# Substitutions in a minibinder against FliK

The target is flagellar hook-length control protein FliK from an unclassified Geomicrobium, possibly a single domain of it.

Target sequence: MLNYAFSVPRAGTITSISAYFSVTAALSLIGSSVTVNAQLFSSSTPNNTFTAIPGASVNLPPLTGVISLGQTLNNIVSGLSIPVTPQTRLLLVLSATSSGISLANVVEGYASAGISIS

Starting minibinder: GRRRRVEVELDGRRFVFDAPIPDDPNRSVVAVAIRPRAPGEPPEEVRAAFHFDANGRPTEIRFLN

The predicted pose of the binder on its target:
């Protein structure tokens, strides 16, 4: 999965996160589901330690059954009020969580995400 | 034990970690991402310490090298 780190150039408030995922390898899920999560992390010092920002995440719709090459998912979360300082480093981290019978599933794909800072 | 694949991109380089999730969510684990390089060169190794919550989601990532 693809994530971004960038340095915030001015003070602001994060208000929304959008995420997109496109499957690059077919997979069949038997009796289980996979949820891709995009979670925003920050380093306010800044340094190389990134901590998850509580509430700054979005789940994509769960993947179940036969998953086709090129299948796409998207979602957005709005109404966030997360202050950031200048030079805070932001990192968007994607991970996949399985539920159901099998928890050892791997989903590969391209990801993109965006945030709104006001 | 549970394992989590975590992908990050930092400074234009993509790192994929496959980290074991400790049973205790207050413990950290160090995982190594191996990024391929040109043929004939050794792969790049990047180490990071991870904390995970009870649901197996990463909550802190510290790049060590």
């Amino acid at each position: 999965m693809l994530n971004y780190a960038f340095s915030v150039p001015r003070a602001g408030t994060i208000t929304s996160i959008s995420a997109y995922f496109s499957v690059t390898a077919a997979l069949s899920l038997i009796g289980s589901s996979v949820t891709v999560n995009a979670q925003l992390f920050s380093s306010s010092t800044p340094n190389n330690t990134f901590t998850a920002i509580p509430g700054a995440s979005v789940n994509l719709p769960p993947l179940t059954g036969v998953i086709s090459l090129g299948q796409t998912l998207n979602n957005i979360v709005s109404g966030l009020s997360i202050p950031v300082t200048p030079q805070t480093r932001l990192l968007l981290v994607l991970s996949a969580t399985s539920s159901g019978i099998s928890l050892a599933n791997v989903v590969e794909g391209y990801a993109s995400a965006g945030i709104s800072i006001s | 034990g549970r394992r989590r694949r975590v992908e990050v991109e930092l400074d234009g380089r993509r790192f994929v970690f496959d980290a074991p999730i400790p049973d205790d969510p207050n413990r950290s684990v160090v995982a190594v991402a191996i990024r391929p390089r040109a043929p004939g060169e050794p792969p790049e190794e990047v180490r990071a310490a991870f904390h995970f919550d009870a649901n197996g989601r990463p909550t802190e990532i510290r790049f060590l090298n």

All structures here, and all judgments of whether binding rises, falls or holds, are computed rather than measured.

## Round 1

Binder R4 hydrogen-bonds to the backbone of target A96 and touches T97. Binder E9 touches target L2 and pairs backbones with N3, while binder F63 pairs with target N48 and rests on F50 and L91. Gain, loss or no change from R4H, E9N and F63K together?

A predicted loss. The binder cannot be placed reliably, so its new contacts are unknown. Putting a charged lysine against hydrophobic side chains is a plausible cause, but no substitution is isolated.

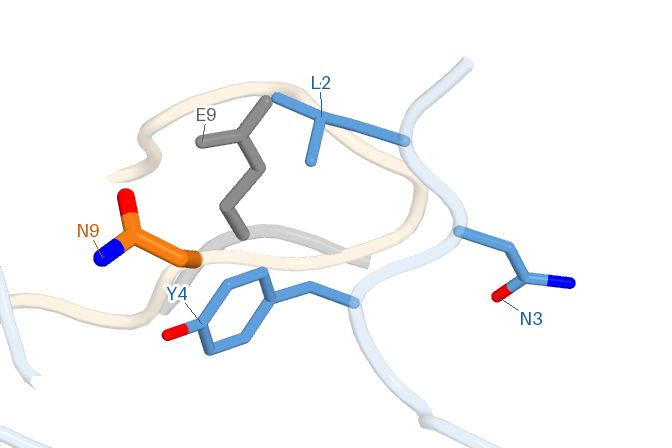
E9N near target L2, N3 and Y4, with the old side chain gray, the new one orange and target residues blue. Here and below, any dashes link polar atoms that lie close in one sampled model; the text follows the consensus of the predictions, so the two can differ.

## Round 2

P58, in a binder loop, lies against target F41. What does P58F do to binding?

It is predicted to impair it, and no dependable binding arrangement emerges. Proline restricts the backbone, so it may shape this loop in a way that phenylalanine cannot.

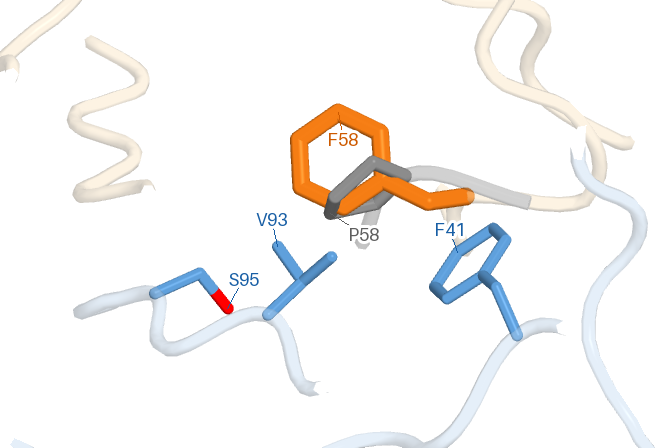
P58F with target F41, V93 and S95.

## Round 3

R62, on the binder's fifth strand, leans on target T49. Is R62I predicted to improve on the working design, still the starting sequence?

No, it is a step backward. The modelled complex is too uncertain to supply contacts. Perhaps a flexible, charged side chain suits this polar neighborhood better than a branched hydrocarbon.

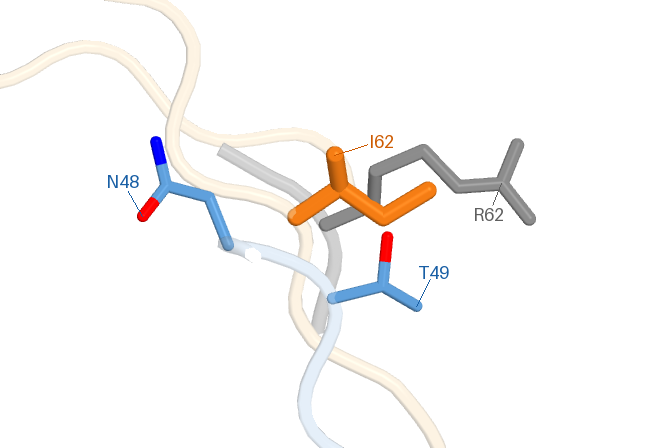
R62I with target N48 and T49.

## Round 4

R4, on the binder's first strand, bonds to the backbone of target A96 and touches T97. What is the verdict on R4L: tighter, looser or the same?

About the same in the prediction, so R4 stays. Leucine trades both contacts for packing against target S95, and binder L10 gains contact with target Y4. The new packing may offset the lost hydrogen bond.

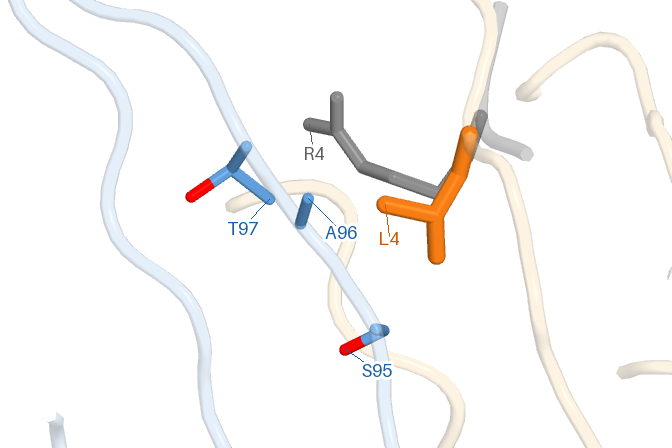
R4L with target S95, A96 and T97.

## Round 5

The neighboring binder residue, R5, only grazes target S95, A96, V106 and E108. How would R5I change the interaction?

It is predicted to change little and is not kept. Isoleucine still brushes target S95 and A96. Arginine seems to contribute too little in this arrangement to be missed.

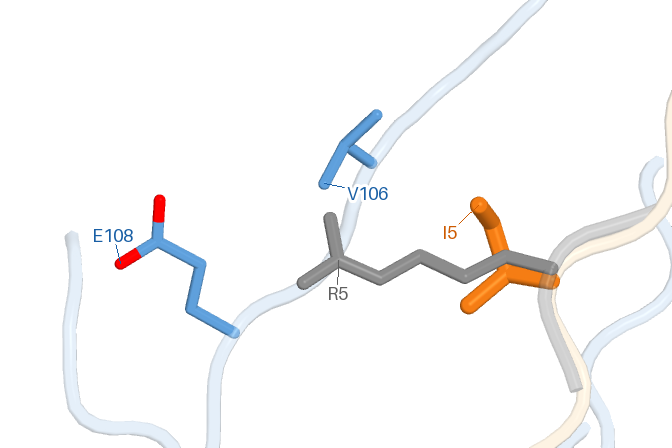
R5I with target V106 and E108.

## Round 6

Binder R4 still touches target T97 and bonds to the A96 backbone. Gain, loss or no change from R4T?

A predicted gain, and R4T enters the working design. Threonine gives up target T97 but keeps the A96 bond, while binder L10 gains contact with target Y4. Leucine at position 4 brought that same extra contact without an improvement, so the advantage may lie in keeping the hydrogen bond with a small, strand-favoring residue.

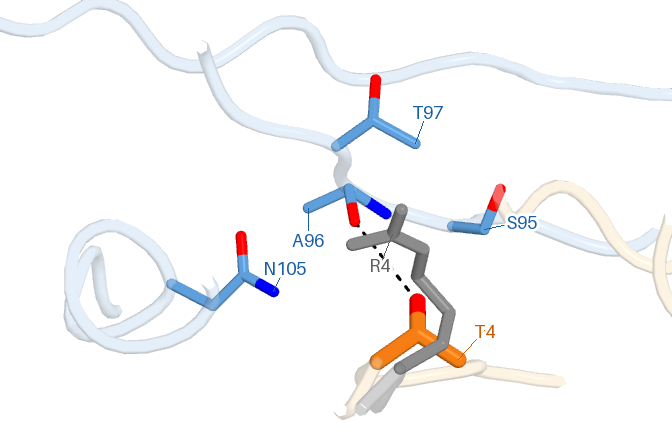
R4T with target S95, A96, T97 and N105.

## Round 7

Binder R62 lies against target T49. Can you explain what R62K does to binding?

It leaves predicted binding about unchanged, and arginine stays. Lysine preserves the contact with target T49 and is also long and positive, which suggests that arginine's guanidinium group is not specifically needed.

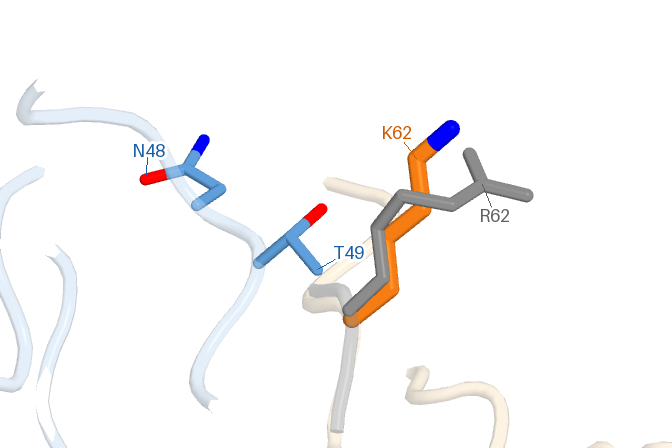
R62K with target N48 and T49.

## Round 8

Binder R3 has no steady contact, and R5 now pairs backbones with target A96. In a binder loop, R57 touches target N37 and hydrogen-bonds to N59. Are R3N, R5T and R57Y together predicted to be an improvement?

No, they are a large step backward. The new asparagine skims target N105, and threonine keeps the backbone pairing. Tyrosine lies against target N37 and T97 but makes no bond to N59. That missing bond is a reasonable suspect, though removing three positive charges at once clouds the cause.

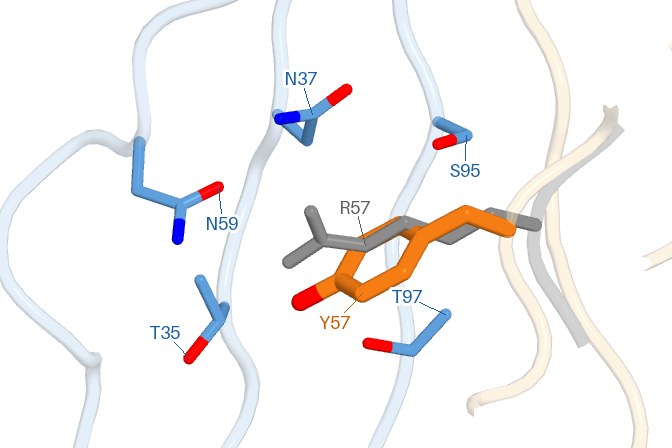
R57Y with target N37, N59 and T97.

## Round 9

On the binder's second strand, R14 rests on target Y110 and F15 has no steady partner. Binder loop residue G56 grazes target T97. Is binding tighter, looser or the same with R14Y, F15Y and G56A?

Looser, by prediction. Binder Y14 meets target M1 instead of Y110, while contacts at the other two positions stay as they were. Losing arginine's contact with the aromatic ring may matter, as may the loss of glycine's backbone freedom.

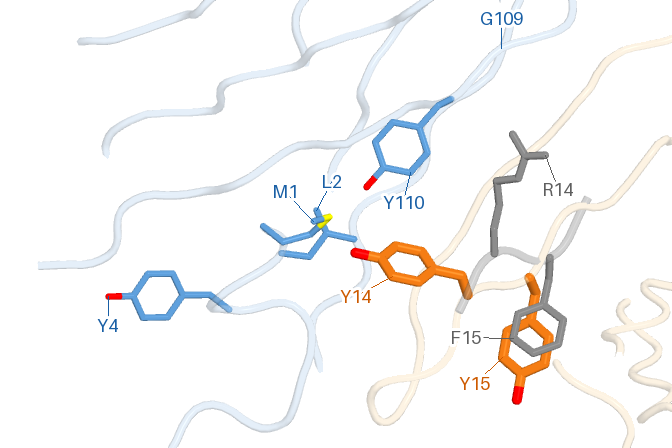
R14Y and F15Y with target M1, Y4 and Y110.

## Round 10

F63, on the binder's fifth strand, sits against target F50 and L91 and pairs backbones with N48. How would F63W change the interaction?

It is expected to weaken it. Tryptophan keeps the backbone bond but lies against target N48, leaving F50 and L91. A new backbone bond between binder E9 and target L92 does not make up the difference. The larger ring probably fits the hydrophobic patch poorly.

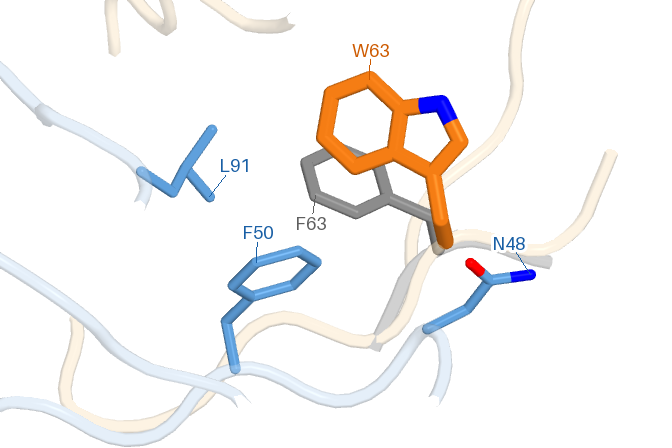
F63W with target N48, F50 and L91.

## Round 11

V46, on the binder's fourth strand, touches target L2 and Y4. Gain, loss or no change from V46W?

A computed loss. Tryptophan holds no steady target contact at all. It is probably too bulky for the space valine occupies, so a larger hydrophobic side chain yields less packing.

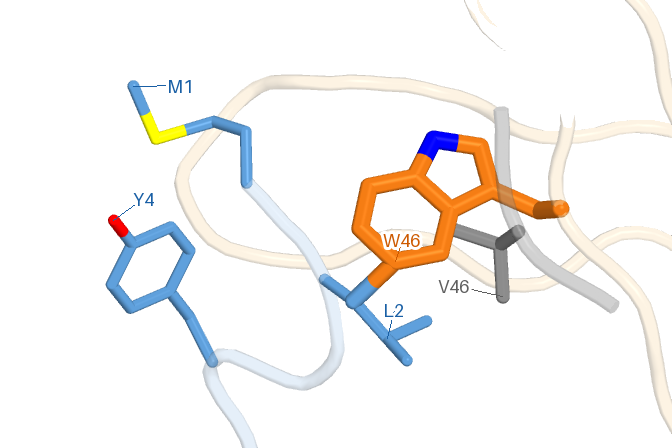
V46W with target M1, L2 and Y4.

## Round 12

N26 sits in a binder loop with no lasting target contact. What does N26S do to binding?

It enhances predicted binding and joins R4T in the working design. Serine makes no steady contact either, so the contacts do not explain the gain. An effect on the loop's own shape is possible.

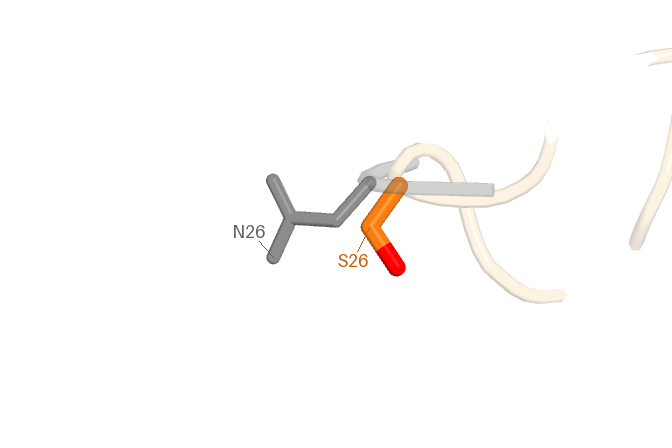
N26S, with no target residue near enough to be drawn.

## Round 13

Binder R62 continues to rest on target T49. Would R62L be predicted to improve on the working design?

No, it sets the design back, although leucine touches both target N48 and T49. With isoleucine also unfavorable and lysine tolerated, this position appears to prefer a long, positive side chain over additional hydrophobic contact.

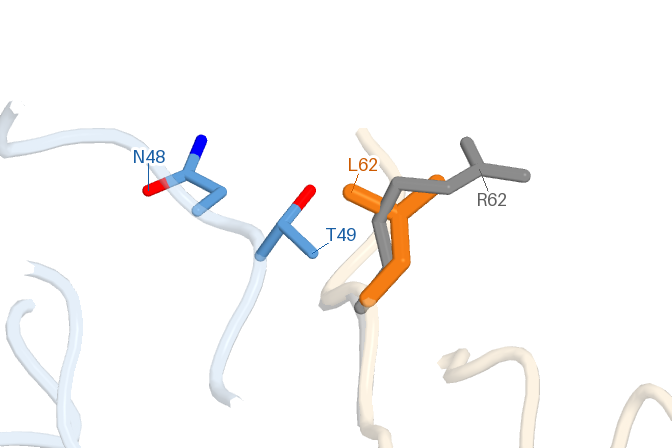
R62L with target N48 and T49.

## Round 14

E60, on the same binder strand, also touches target T49. What is the verdict on E60L: tighter, looser or the same?

Much the same as modelled, so glutamate stays. Leucine maintains the contact with target T49, while binder V8 loses its contact with target L91. The negative charge at position 60 seems dispensable.

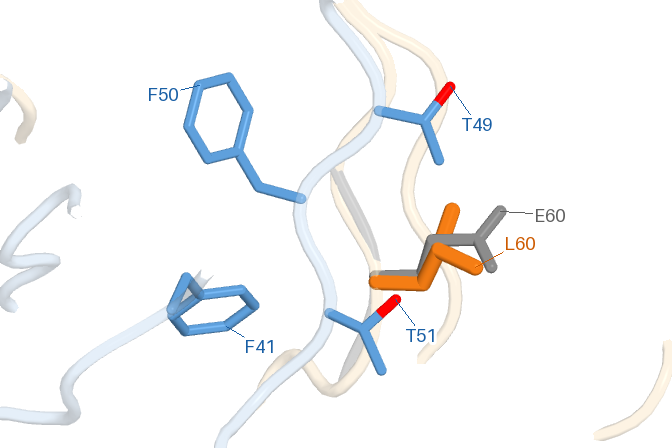
E60L with target F41, T49, F50 and T51.

## Round 15

Binder R5 pairs backbones with target A96 and touches E108. Binder L10 rests on target Y4, and binder R13 grazes target L2. How would R5G, L10A and R13E together change the interaction?

They are predicted to weaken it greatly. Glycine loses the backbone bond and only brushes target L94, S95, A96 and V106. The new alanine and glutamate both touch target Y4. Glycine's flexibility may loosen the first strand, but the smaller side chain at position 10 and the charge reversal at 13 could also contribute.

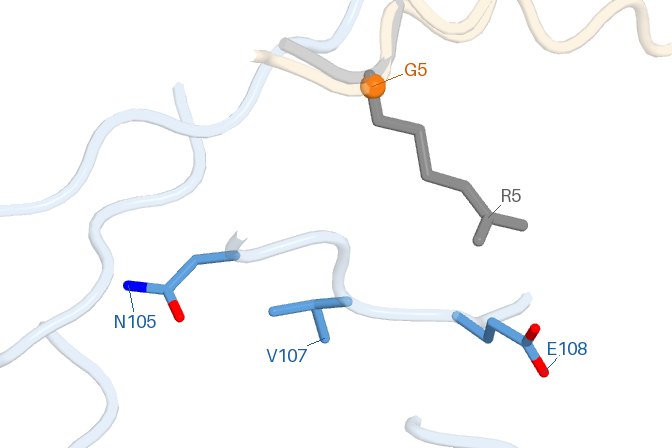
R5G with target N105, V107 and E108.

## Round 16

Along the binder's first strand, T4 bonds to the backbone of target A96, E7 pairs backbones with target L94, and L10 touches target Y4. Gain, loss or no change from T4M, E7Y and L10Y?

A predicted loss. Binder Y7 keeps the pairing, lies against target F21, L94 and E108, and bonds to the V107 backbone. Binder Y10 reaches target Y4 and A5. Methionine, however, has no steady contact. Losing the bond to target A96 may outweigh the additions, although leucine at position 4 lost it without penalty, so the tyrosines may carry costs too.

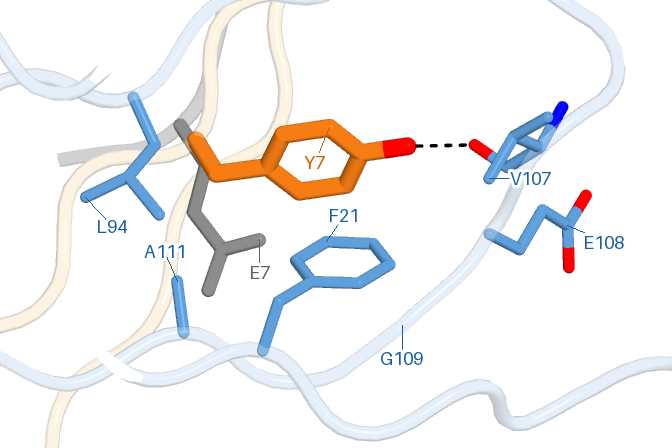
E7Y with target F21, L94, V107 and E108.

## Round 17

Binder E7 pairs backbones with target L94, binder V8 touches target L91 and V93, and H51, on the binder's fourth strand, has no steady partner. What do E7Q, V8L and H51T do to binding?

They enhance it in the prediction, and all three enter the working design. Glutamine keeps the pairing, adds a bond to the backbone of target G109 and touches A111. Leucine retains only target L91, and threonine has no steady contact. Elsewhere, binder R5 bonds to the backbone of target N105 and binder D18 settles against that residue, while binder P58 leaves target F41.

Glutamine's amide can donate a hydrogen bond where glutamate's carboxylate cannot. That could explain the gain, but the three effects are not separated.

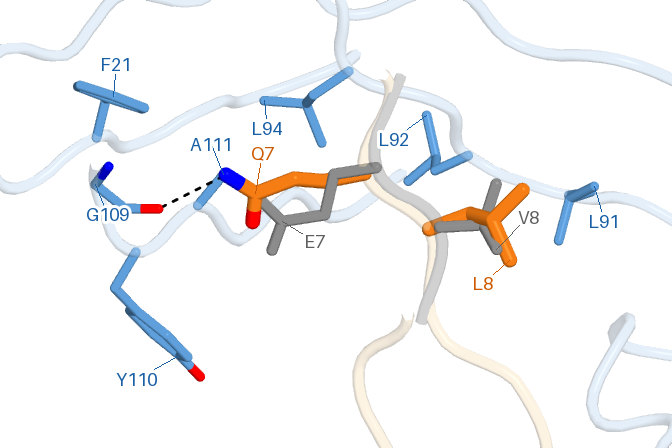
E7Q and V8L with target L91, L94, G109 and A111.

## Round 18

Binder R57 now lies across target N37 and T97 and hydrogen-bonds to N59. Is R57S predicted to be an improvement?

No, it is a large step backward. Serine has no steady target contact. Farther away, binder R5 loses its bond to the backbone of target V107, and binder D18 loses its packing against target N105. This single substitution suggests that arginine's reach anchors the loop and helps seat the rest of the binder.

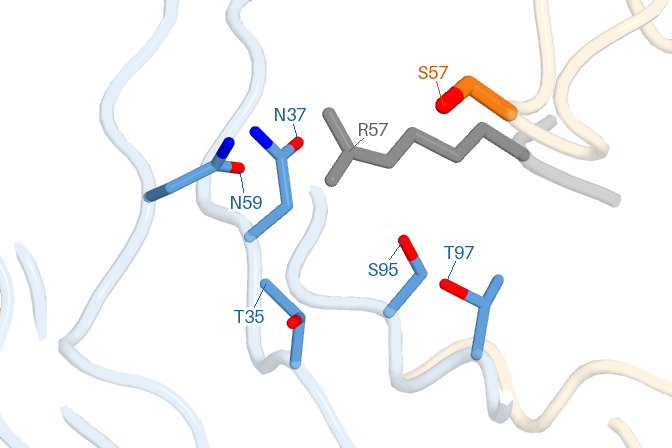
R57S with target N37, N59 and T97.

## Round 19

D18, on the binder's second strand, touches target N105 and hydrogen-bonds to it. Is binding tighter, looser or the same with D18Y?

Looser, as computed. Tyrosine instead touches target V106 and bonds to E108, and binder R2 gains contact with target L103. Binder R5, however, loses its packing against target N105 and its bonds to the N105 and V107 backbones. The small aspartate probably supports a polar network that the bulky ring disrupts.

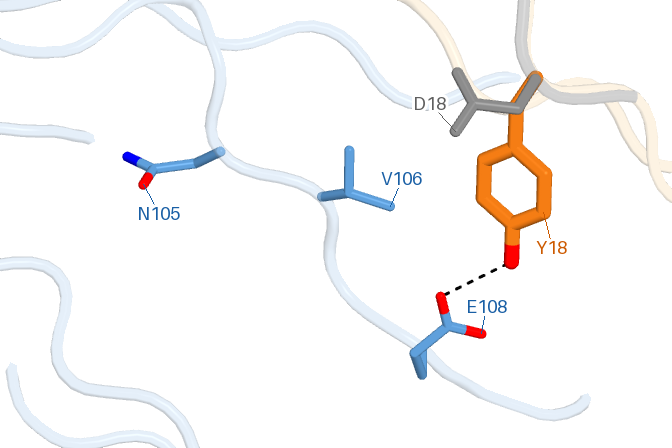
D18Y with target N105, V106 and E108.

## The resulting design and the target's preferences

The best design overall is the one from round 17, carrying R4T, E7Q, V8L, N26S and H51T. It is predicted to bind far better than the start, with a confidently modelled interface.

Final sequence: GRRTRVQLELDGRRFVFDAPIPDDPSRSVVAVAIRPRAPGEPPEEVRAAFTFDANGRPTEIRFLN

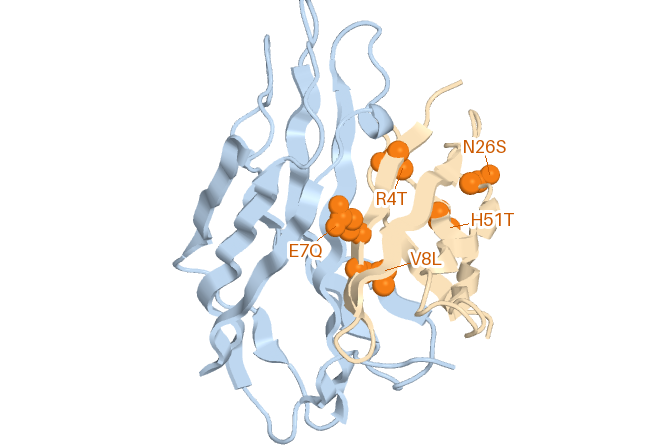
The whole final complex, with the target pale blue, the binder pale orange and side chains that differ from the start as orange spheres.

The predictions favor a binder that pairs backbones with FliK along two strands. On the first, binder Q7 pairs with target L94 and also bonds to G109, while a small polar threonine at position 4 bonds to target A96. Binder L8 covers target L91, though it, Q7 and T51 are supported only as a group. Serine at 26 is favored for reasons the contacts do not reveal.

On the fifth strand, binder T59, I61 and F63 pair with target A52, F50 and N48. Hydrophobic side chains of fitting size complete this edge: binder I61 against target F41 and V93, and binder F63 against target F50 and L91. Position 62 favors arginine or lysine, whereas 60 accepts glutamate or leucine.

Around these strands, the predictions favor keeping binder R57 against target N37, N59 and T97, binder R5 and D18 at target N105, and probably binder R14 on target Y110. They disfavor shortening R57 to serine, placing branched hydrocarbons at 62, and introducing larger aromatic residues at 18, 46, 58 or 63, even where new contacts appear.